# Side-chain changes in a minibinder against bacterial guanylate kinase

Target, bacterial guanylate kinase: MKKEKLIIIAAPSGSGKTTIVKELLSLEDINLEFSISSTTRAKRKNEIDGKDYHFISVSNFKEKIQNNDFIEWEEVYKNVFYGTSKSEIQKLNSKGKNIVFDVDVIGGLNLKAQFPETSVSIFIKPPSLIELKKRLVNRETESKKSIEFRLDKAIKELEYSDKYDFVIINDNLELAIKQVKNIIYQFTKNQ

Starting minibinder: MSLAERLVSLAVRVIMNGGDPRLFREAERVARELARTDPYFRAAVEALARLGYDPFKPRGREGEEGRRAERAYLAQLYYNAVMRALAAR

This is the structural model for those sequences.
Amino acid sequence: MKKEKLIIIAAPSGSGKTTIVKELLSLEDINLEFSISSTTRAKRKNEIDGKDYHFISVSNFKEKIQNNDFIEWEEVYKNVFYGTSKSEIQKLNSKGKNIVFDVDVIGGLNLKAQFPETSVSIFIKPPSLIELKKRLVNRETESKKSIEFRLDKAIKELEYSDKYDFVIINDNLELAIKQVKNIIYQFTKNQ
Amino acid sequence: MSLAERLVSLAVRVIMNGGDPRLFREAERVARELARTDPYFRAAVEALARLGYDPFKPRGREGEEGRRAERAYLAQLYYNAVMRALAAR
Repeated sequence: MKKEKLIIIAAPSGSGKTTIVKELLSLEDINLEFSISSTTRAKRKNEIDGKDYHFISVSNFKEKIQNNDFIEWEEVYKNVFYGTSKSEIQKLNSKGKNIVFDVDVIGGLNLKAQFPETSVSIFIKPPSLIELKKRLVNRETESKKSIEFRLDKAIKELEYSDKYDFVIINDNLELAIKQVKNIIYQFTKNQ
Repeated sequence: MSLAERLVSLAVRVIMNGGDPRLFREAERVARELARTDPYFRAAVEALARLGYDPFKPRGREGEEGRRAERAYLAQLYYNAVMRALAAR
């Protein structure tokens, strides 16, 4: 029986994940679709419920936790939850879609644990901490304290890279895109 | 298929099979042959080594579980190097 494949992509902030993930939609023969997460944070002005996230209340999210309706979930701040519903996965599988999860590092580990044989997990790693710091400084107009906080978080996230199936060293974005596409191709073509 | 394309496939298979020793032996053989014969692969290995990721320098893991992890790690570096070599052509 053919099972649809799950592709889990995680990276510390500043590692180029967003661009890589966008390029994955160009894989026309793989039949990919992105999973839409549920969250309790407020919708932003430019976001659309059901497209960017399923925006639900804290009480509804907690009710879904009690009912075991999530594959994975995380409270990232007090009363700020993110999660992937079982119904979202079932919906995408019923369409015959392979599912891309653009998630944080811990969320990716939780998803891999739920689907050890039908998923592949890919960690996008900056080439060094020096390069990561440069990317955060160059892309941020925020305070020194905010940059230090993000760097500390990224360092902790890097400690989990060896728990992922693949680690891509992103010192060249075009090359990293090719590497990720190749992994997905080999995985979904029943390699 | 070319030796480089063979290494892409072998490296992925080693990784997906948790550092399988038989697959790794073949991947290592191909990687060492590429290091002798392919200047693009040598350049890629040198570039990774400058970043601290030398595909031919084991970390010295011990025990059966440690050796499996070591083989998977080295296969990651084979993959990163050979994909760079193919892109440079």

The site centered on the target strand F166 to I169, flanked by acidic loop residues D165 and D171, a loop around P127, and a helix carrying L175 to F187. Binder helix 4 hydrogen-bonded to the strand's backbone, helix 1 covered F166, and helix 3 reached P127. Below, residues numbered up to 89 are the binder's, and all higher numbers are the target's.

All structures and outcomes were computed rather than measured, so they reflect a model's assessment of the interface. Each step was compared with the template, the best design up to that point, beginning with the starting sequence.

## Step 1: I15->Y and L51->R

With I15->Y and L51->R, the binder was predicted to bind far worse. I15 in helix 1 had rested against target F166, and L51 in helix 3 against P127. The variant could not be placed reliably. A bulky phenol and a charged guanidinium may have suited these nonpolar contacts poorly, but their effects could not be separated.

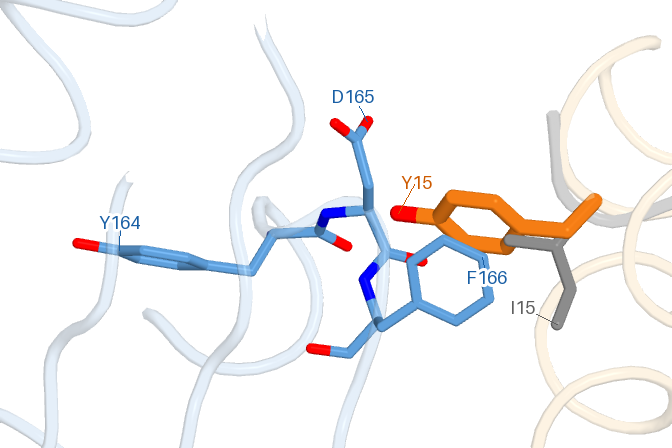
I15->Y near target Y164, D165 and F166, with the variant overlaid on the template's pose, the old side chain gray, the new one orange and target residues blue. Here and below, any dashes link polar atoms that lie close in one sampled model; some don't hold up in repeat predictions, and the text doesn't count them.

## Step 2: L48->M and R84->E

L48->M with R84->E was computed to be unfavorable. In helix 4, R84 had formed a salt bridge with target D171, hydrogen-bonded to the I169 backbone and leaned on L175. E84 only grazed L175, and its negative charge was probably unwelcome near D171. In helix 3, M48 lost leucine's faint contact with I169.

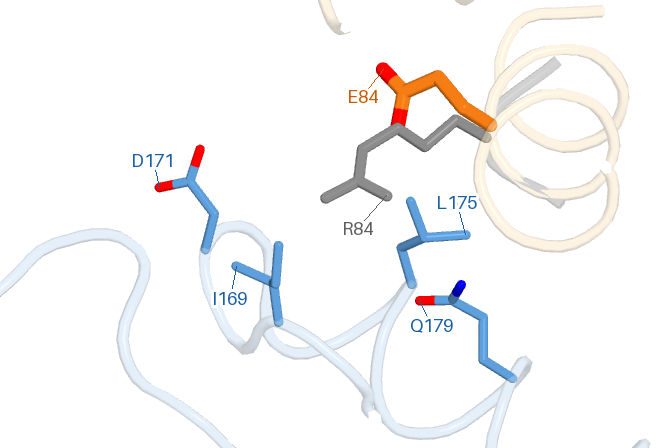
R84->E beside target I169, D171, L175 and Q179.

## Step 3: V8->N and V12->M

V8->N and V12->M, both in helix 1, left predicted binding about the same, and neither was kept. N8, like valine, only brushed target N182 and Q186. M12 retained F166 and Q186 and also reached I183, but the extra contact brought the pair no net gain.

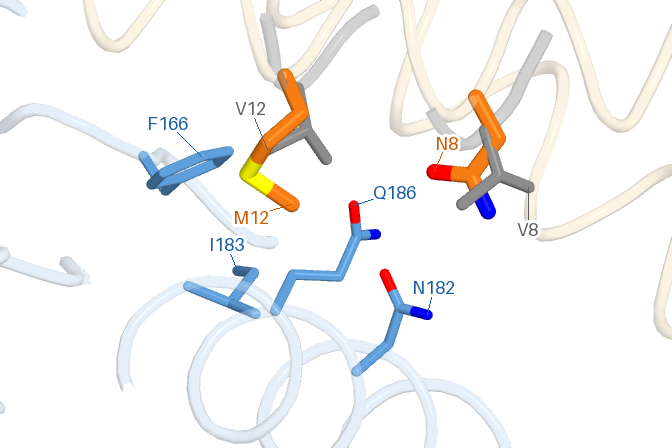
V12->M and V8->N with target F166, N182, I183 and Q186.

## Step 4: L48->V and Y79->I

Combining L48->V and Y79->I was predicted to destabilize the complex severely. Y79 in helix 4 had lain among target I168, Q179, N182 and I183, hydrogen-bonding to N182 and the Q179 backbone, whereas L48 had been peripheral. No dependable binding mode emerged. Losing the ring's broad surface seemed the likelier cause, though this was not isolated.

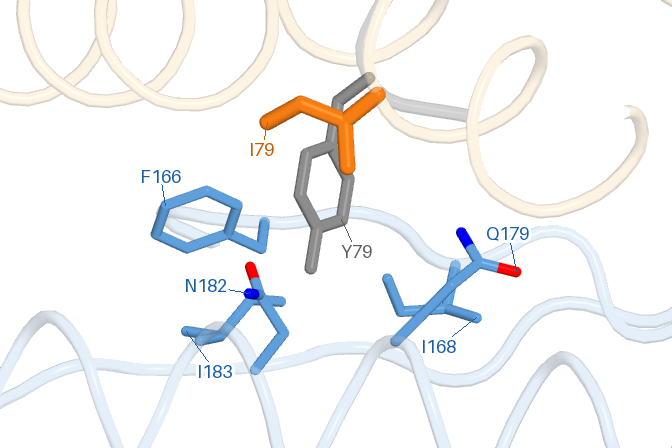
Y79->I, overlaid on the template's pose, among target F166, I168, Q179, N182 and I183.

## Step 5: L51->G and L77->M

The pair L51->G and L77->M was computed to be highly unfavorable. L51 had covered target P127, while L77 in helix 4 had scarcely reached I169. The variant's position was too uncertain for new contacts to be read. Glycine offers no side chain to the proline ring and tends to loosen helices, and either could have contributed.

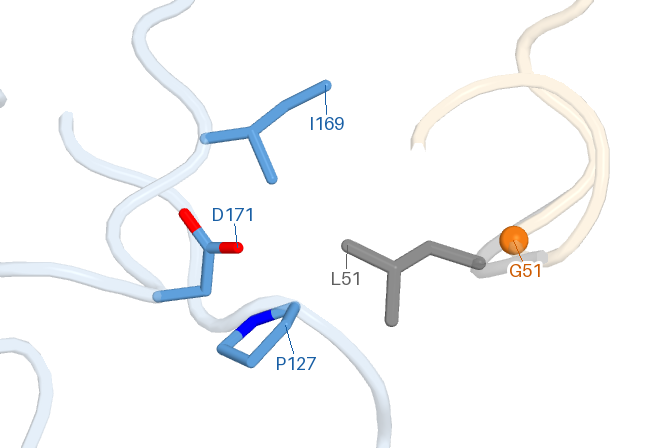
L51->G, superposed on the template's pose, near target P127, I169 and D171.

## Step 6: Q76->V and N80->W

Much worse binding was predicted for Q76->V with N80->W. Both helix 4 amides had hydrogen-bonded to the target backbone, Q76 at D165 and V167, and N80 at V167 and I169. The variant found no convincing placement. Valine's side chain cannot make such bonds, and tryptophan was probably too large to sit along the strand.

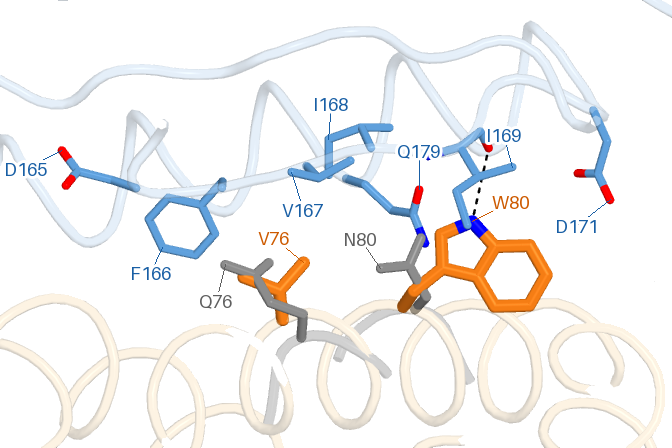
N80->W and Q76->V along target D165 to I169, with D171 and Q179.

## Step 7: I15->K and R84->K

I15->K together with R84->K was predicted to destabilize the complex greatly. The model gave no trustworthy arrangement to inspect. K15 put a charge where isoleucine had met target F166. K84 stayed positive but lacked the branched guanidinium that may have let arginine engage D171 and the I169 backbone at once.

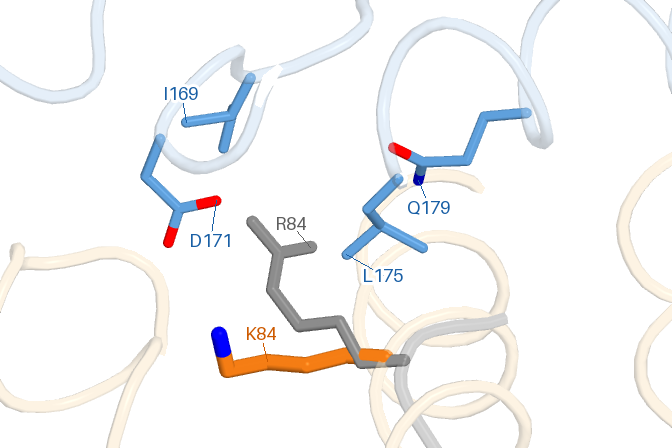
R84->K near target I169, D171, L175 and Q179.

## Step 8: L51->M and A72->K

The variant with L51->M and A72->K was predicted to bind better and became the template. M51 lay against target P127, as leucine had, and K72 in helix 4 made no lasting contact, like alanine before it. Elsewhere, Q76 settled against V167 and Y79 lost its packing against N182.

These contacts did not clearly explain the gain. Flexible methionine might have fitted the loop more closely, or lysine might have complemented the acidic patch around D165.

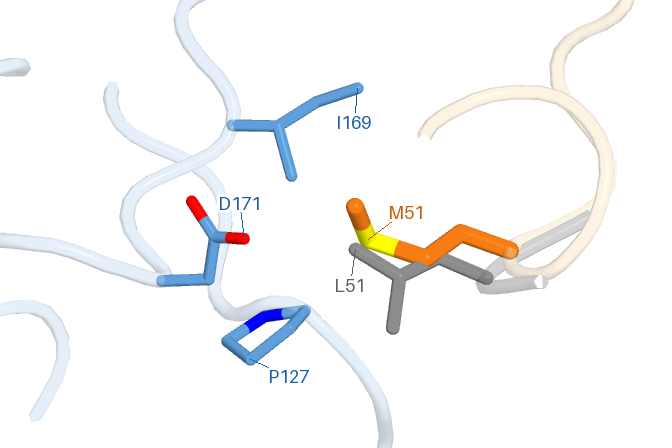
L51->M beside target P127, I169 and D171.

## Step 9: V8->L and N17->S

V8->L and N17->S were computed to be favorable together, and both entered the template. L8 still only skimmed target N182 and Q186, and position 17, also in helix 1, had no persistent contact before or after.

The differences appeared elsewhere. K72 gained a hydrogen bond to the Y164 backbone, M51 reached I169, and M16 moved from V120 and F187 to D165, while V12 left Q186. The benefit may therefore have come indirectly, from a small shift in how the binder sat.

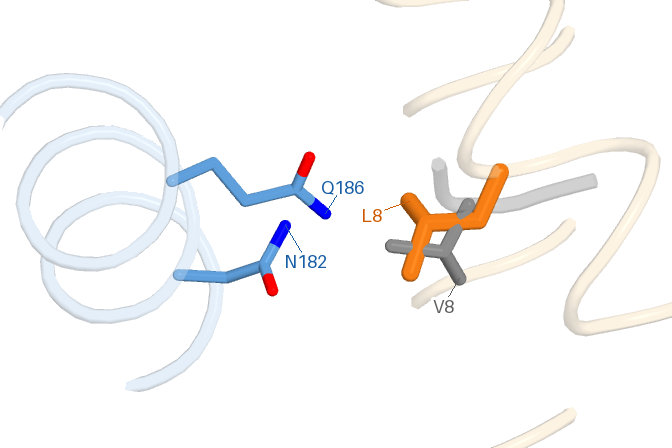
V8->L next to target N182 and Q186.

## Step 10: Y79->F and N80->Q

Y79->F with N80->Q was computed to be roughly neutral, so the template stood. F79 lost tyrosine's hydrogen bonds but remained against target F166, Q179 and I183 and also lay against N182. Q80 preserved the backbone bonds to V167 and I169, giving up the bond to Q179 and adding contact with I168. This suggested that the ring and the backbone-binding amide were the features that mattered.

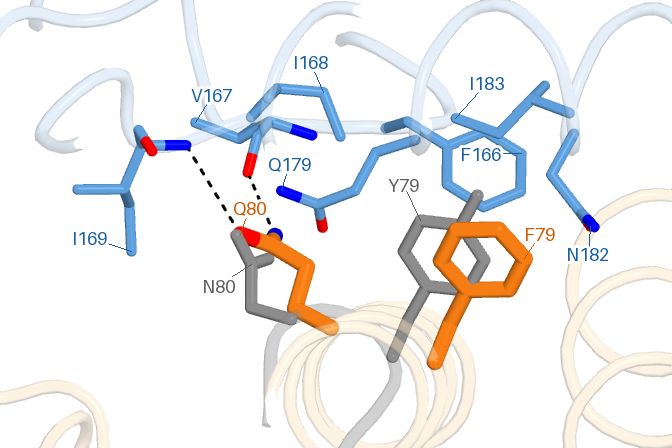
Y79->F and N80->Q with target F166 to I169, Q179, N182 and I183.

## Step 11: I15->M and M51->R

After I15->M and M51->R, predicted binding was far worse. I15 had contacted target D165 and F166, and M51 had spanned P127, I169 and D171. The new complex could not be modelled with confidence. As in step 1, arginine may have suited this largely nonpolar patch poorly despite the nearby D171, but position 15 had changed both times.

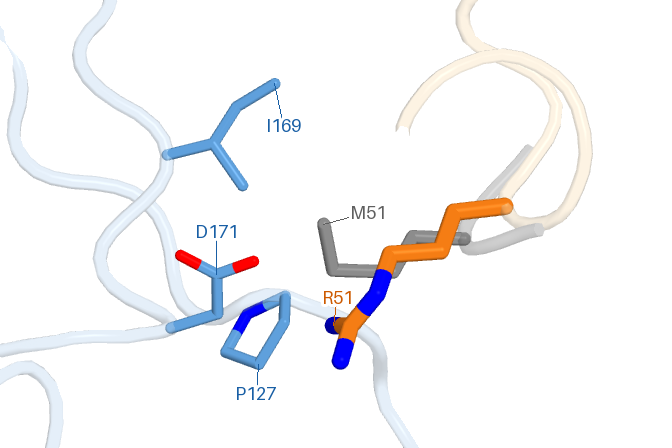
M51->R near target P127, I169 and D171.

## Step 12: L8->K and Y79->F

A large destabilization was predicted for L8->K with Y79->F. K8 pressed against target N182, which leucine had only brushed. F79 kept just I183, losing F166, Q179 and the hydrogen bonds. Because phenylalanine had been tolerated in step 10, suspicion fell on lysine, which may have disturbed the ring's seat against the target helix.

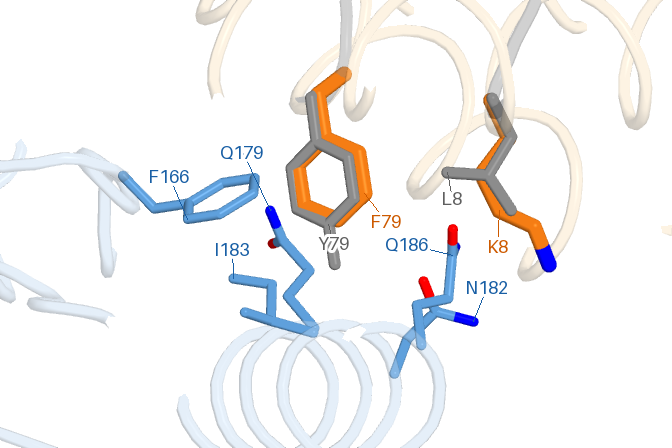
Y79->F and L8->K with target F166, Q179, N182, I183 and Q186.

## Step 13: Q76->Y and A87->Y

The design carrying Q76->Y and A87->Y was predicted to bind worse. Y76 stayed against target V167 but lost glutamine's bonds to the Y164 and D165 backbone, and K72 also let go of that loop. Near the end of helix 4, Y87 turned alanine's slight contacts with L175 and K178 into full ones and hydrogen-bonded to E174. These gains at the rim apparently did not make up for the lost backbone bonds.

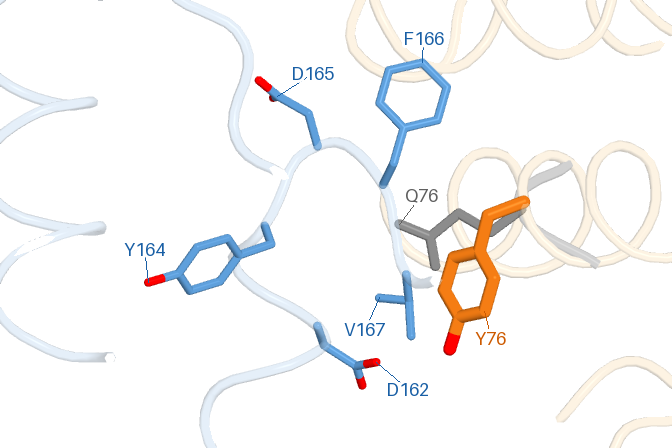
Q76->Y beside target D162 and Y164 to V167.

## Step 14: K72->E and N80->D

K72->E plus N80->D was computed to be unfavorable. E72 lost lysine's hold on target Y164 and D165. D80 kept the bond to Q179 but not those to the V167 and I169 backbone, plausibly because a carboxylate lacks the amide's donor group. Both changes also added negative charge near acidic target loops.

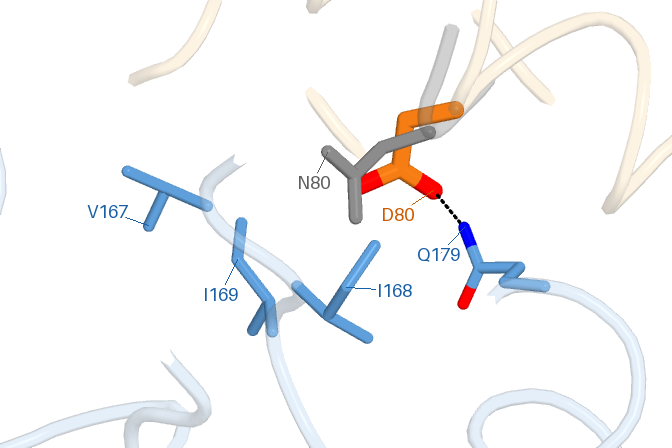
N80->D facing target V167, I168, I169 and Q179.

## Step 15: L8->V and Y79->F

Predicted binding was essentially unchanged by L8->V and Y79->F, and the template was retained. V8 made the same glancing contacts as leucine, and F79 rested on target Q179, N182 and I183 without hydrogen bonds. This variant differed from that of step 12 only at position 8, which tied the earlier drop to lysine, at least alongside F79.

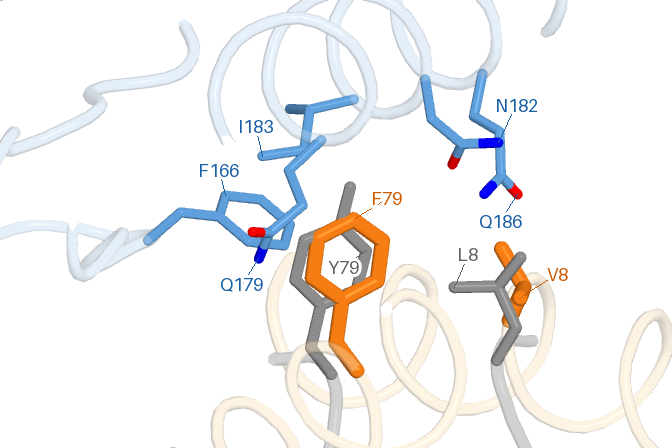
Y79->F and L8->V with target F166, Q179, N182, I183 and Q186.

## Step 16: M51->K and N80->F

M51->K and N80->F were predicted to destabilize the complex markedly. K51 gave up methionine's contacts with target P127, I169 and D171. F80, with no side-chain donor or acceptor, lost asparagine's hydrogen bonds and hardly met V167, I168 or Q179. The disruption extended to binder loop residues, as Y53 left K125 and I169 and R59 lost its salt bridge to D162.

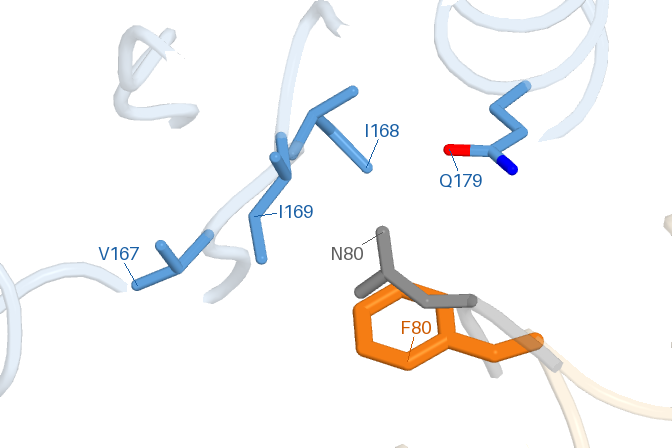
N80->F facing target V167, I168, I169 and Q179.

## Step 17: Y53->T and R84->P

Y53->T with R84->P was computed to be strongly unfavorable. T53 seemed too short to reach target K125 and I169 from its loop as tyrosine had. P84 still met L175 but lost the D171 salt bridge and the I169 backbone bond, and proline may also have distorted helix 4.

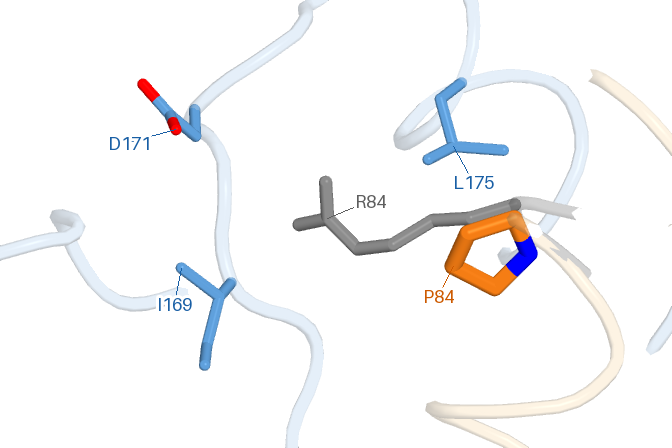
R84->P beside target I169, D171 and L175.

## The resulting design

The best design was the template from step 9, carrying V8->L, N17->S, L51->M and A72->K. It was predicted to bind far better than the start, with a confidently modelled interface. Its changes arrived in pairs, so none could be credited alone.

Final minibinder: MSLAERLLSLAVRVIMSGGDPRLFREAERVARELARTDPYFRAAVEALARMGYDPFKPRGREGEEGRRAERKYLAQLYYNAVMRALAAR

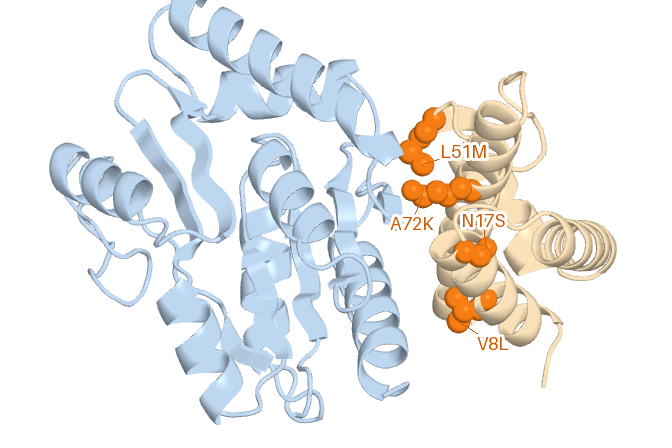
The whole final complex, with the target pale blue, the binder pale orange and side chains that differ from the start as orange spheres.

## What this target wants from a binder

The predictions favored a helix that hydrogen-bonded along the target backbone from Y164 to I169. That meant lysine at binder position 72, glutamine at 76, an amide at 80 (asparagine, or glutamine alongside F79), and arginine at 84, which also paired with D171. Position 79 was best served by an aromatic ring against the target helix, with the hydroxyl apparently optional.

Around this core, the favored design placed nonpolar side chains at 12, 15 and 16 over target F166, methionine at 51 against P127, and tyrosine at 53 against K125 and I169. Binder R59 and R61 formed salt bridges with D162. Position 8 accepted leucine, valine or asparagine.

The predictions argued against lysine at 8. With less certainty, because these changes were never isolated, they also disfavored replacing I15 or Y53, a positive charge or glycine at 51, isoleucine at 79, losing the amide at 76 or 80, acids at 72, 80 or 84, and lysine or proline at 84.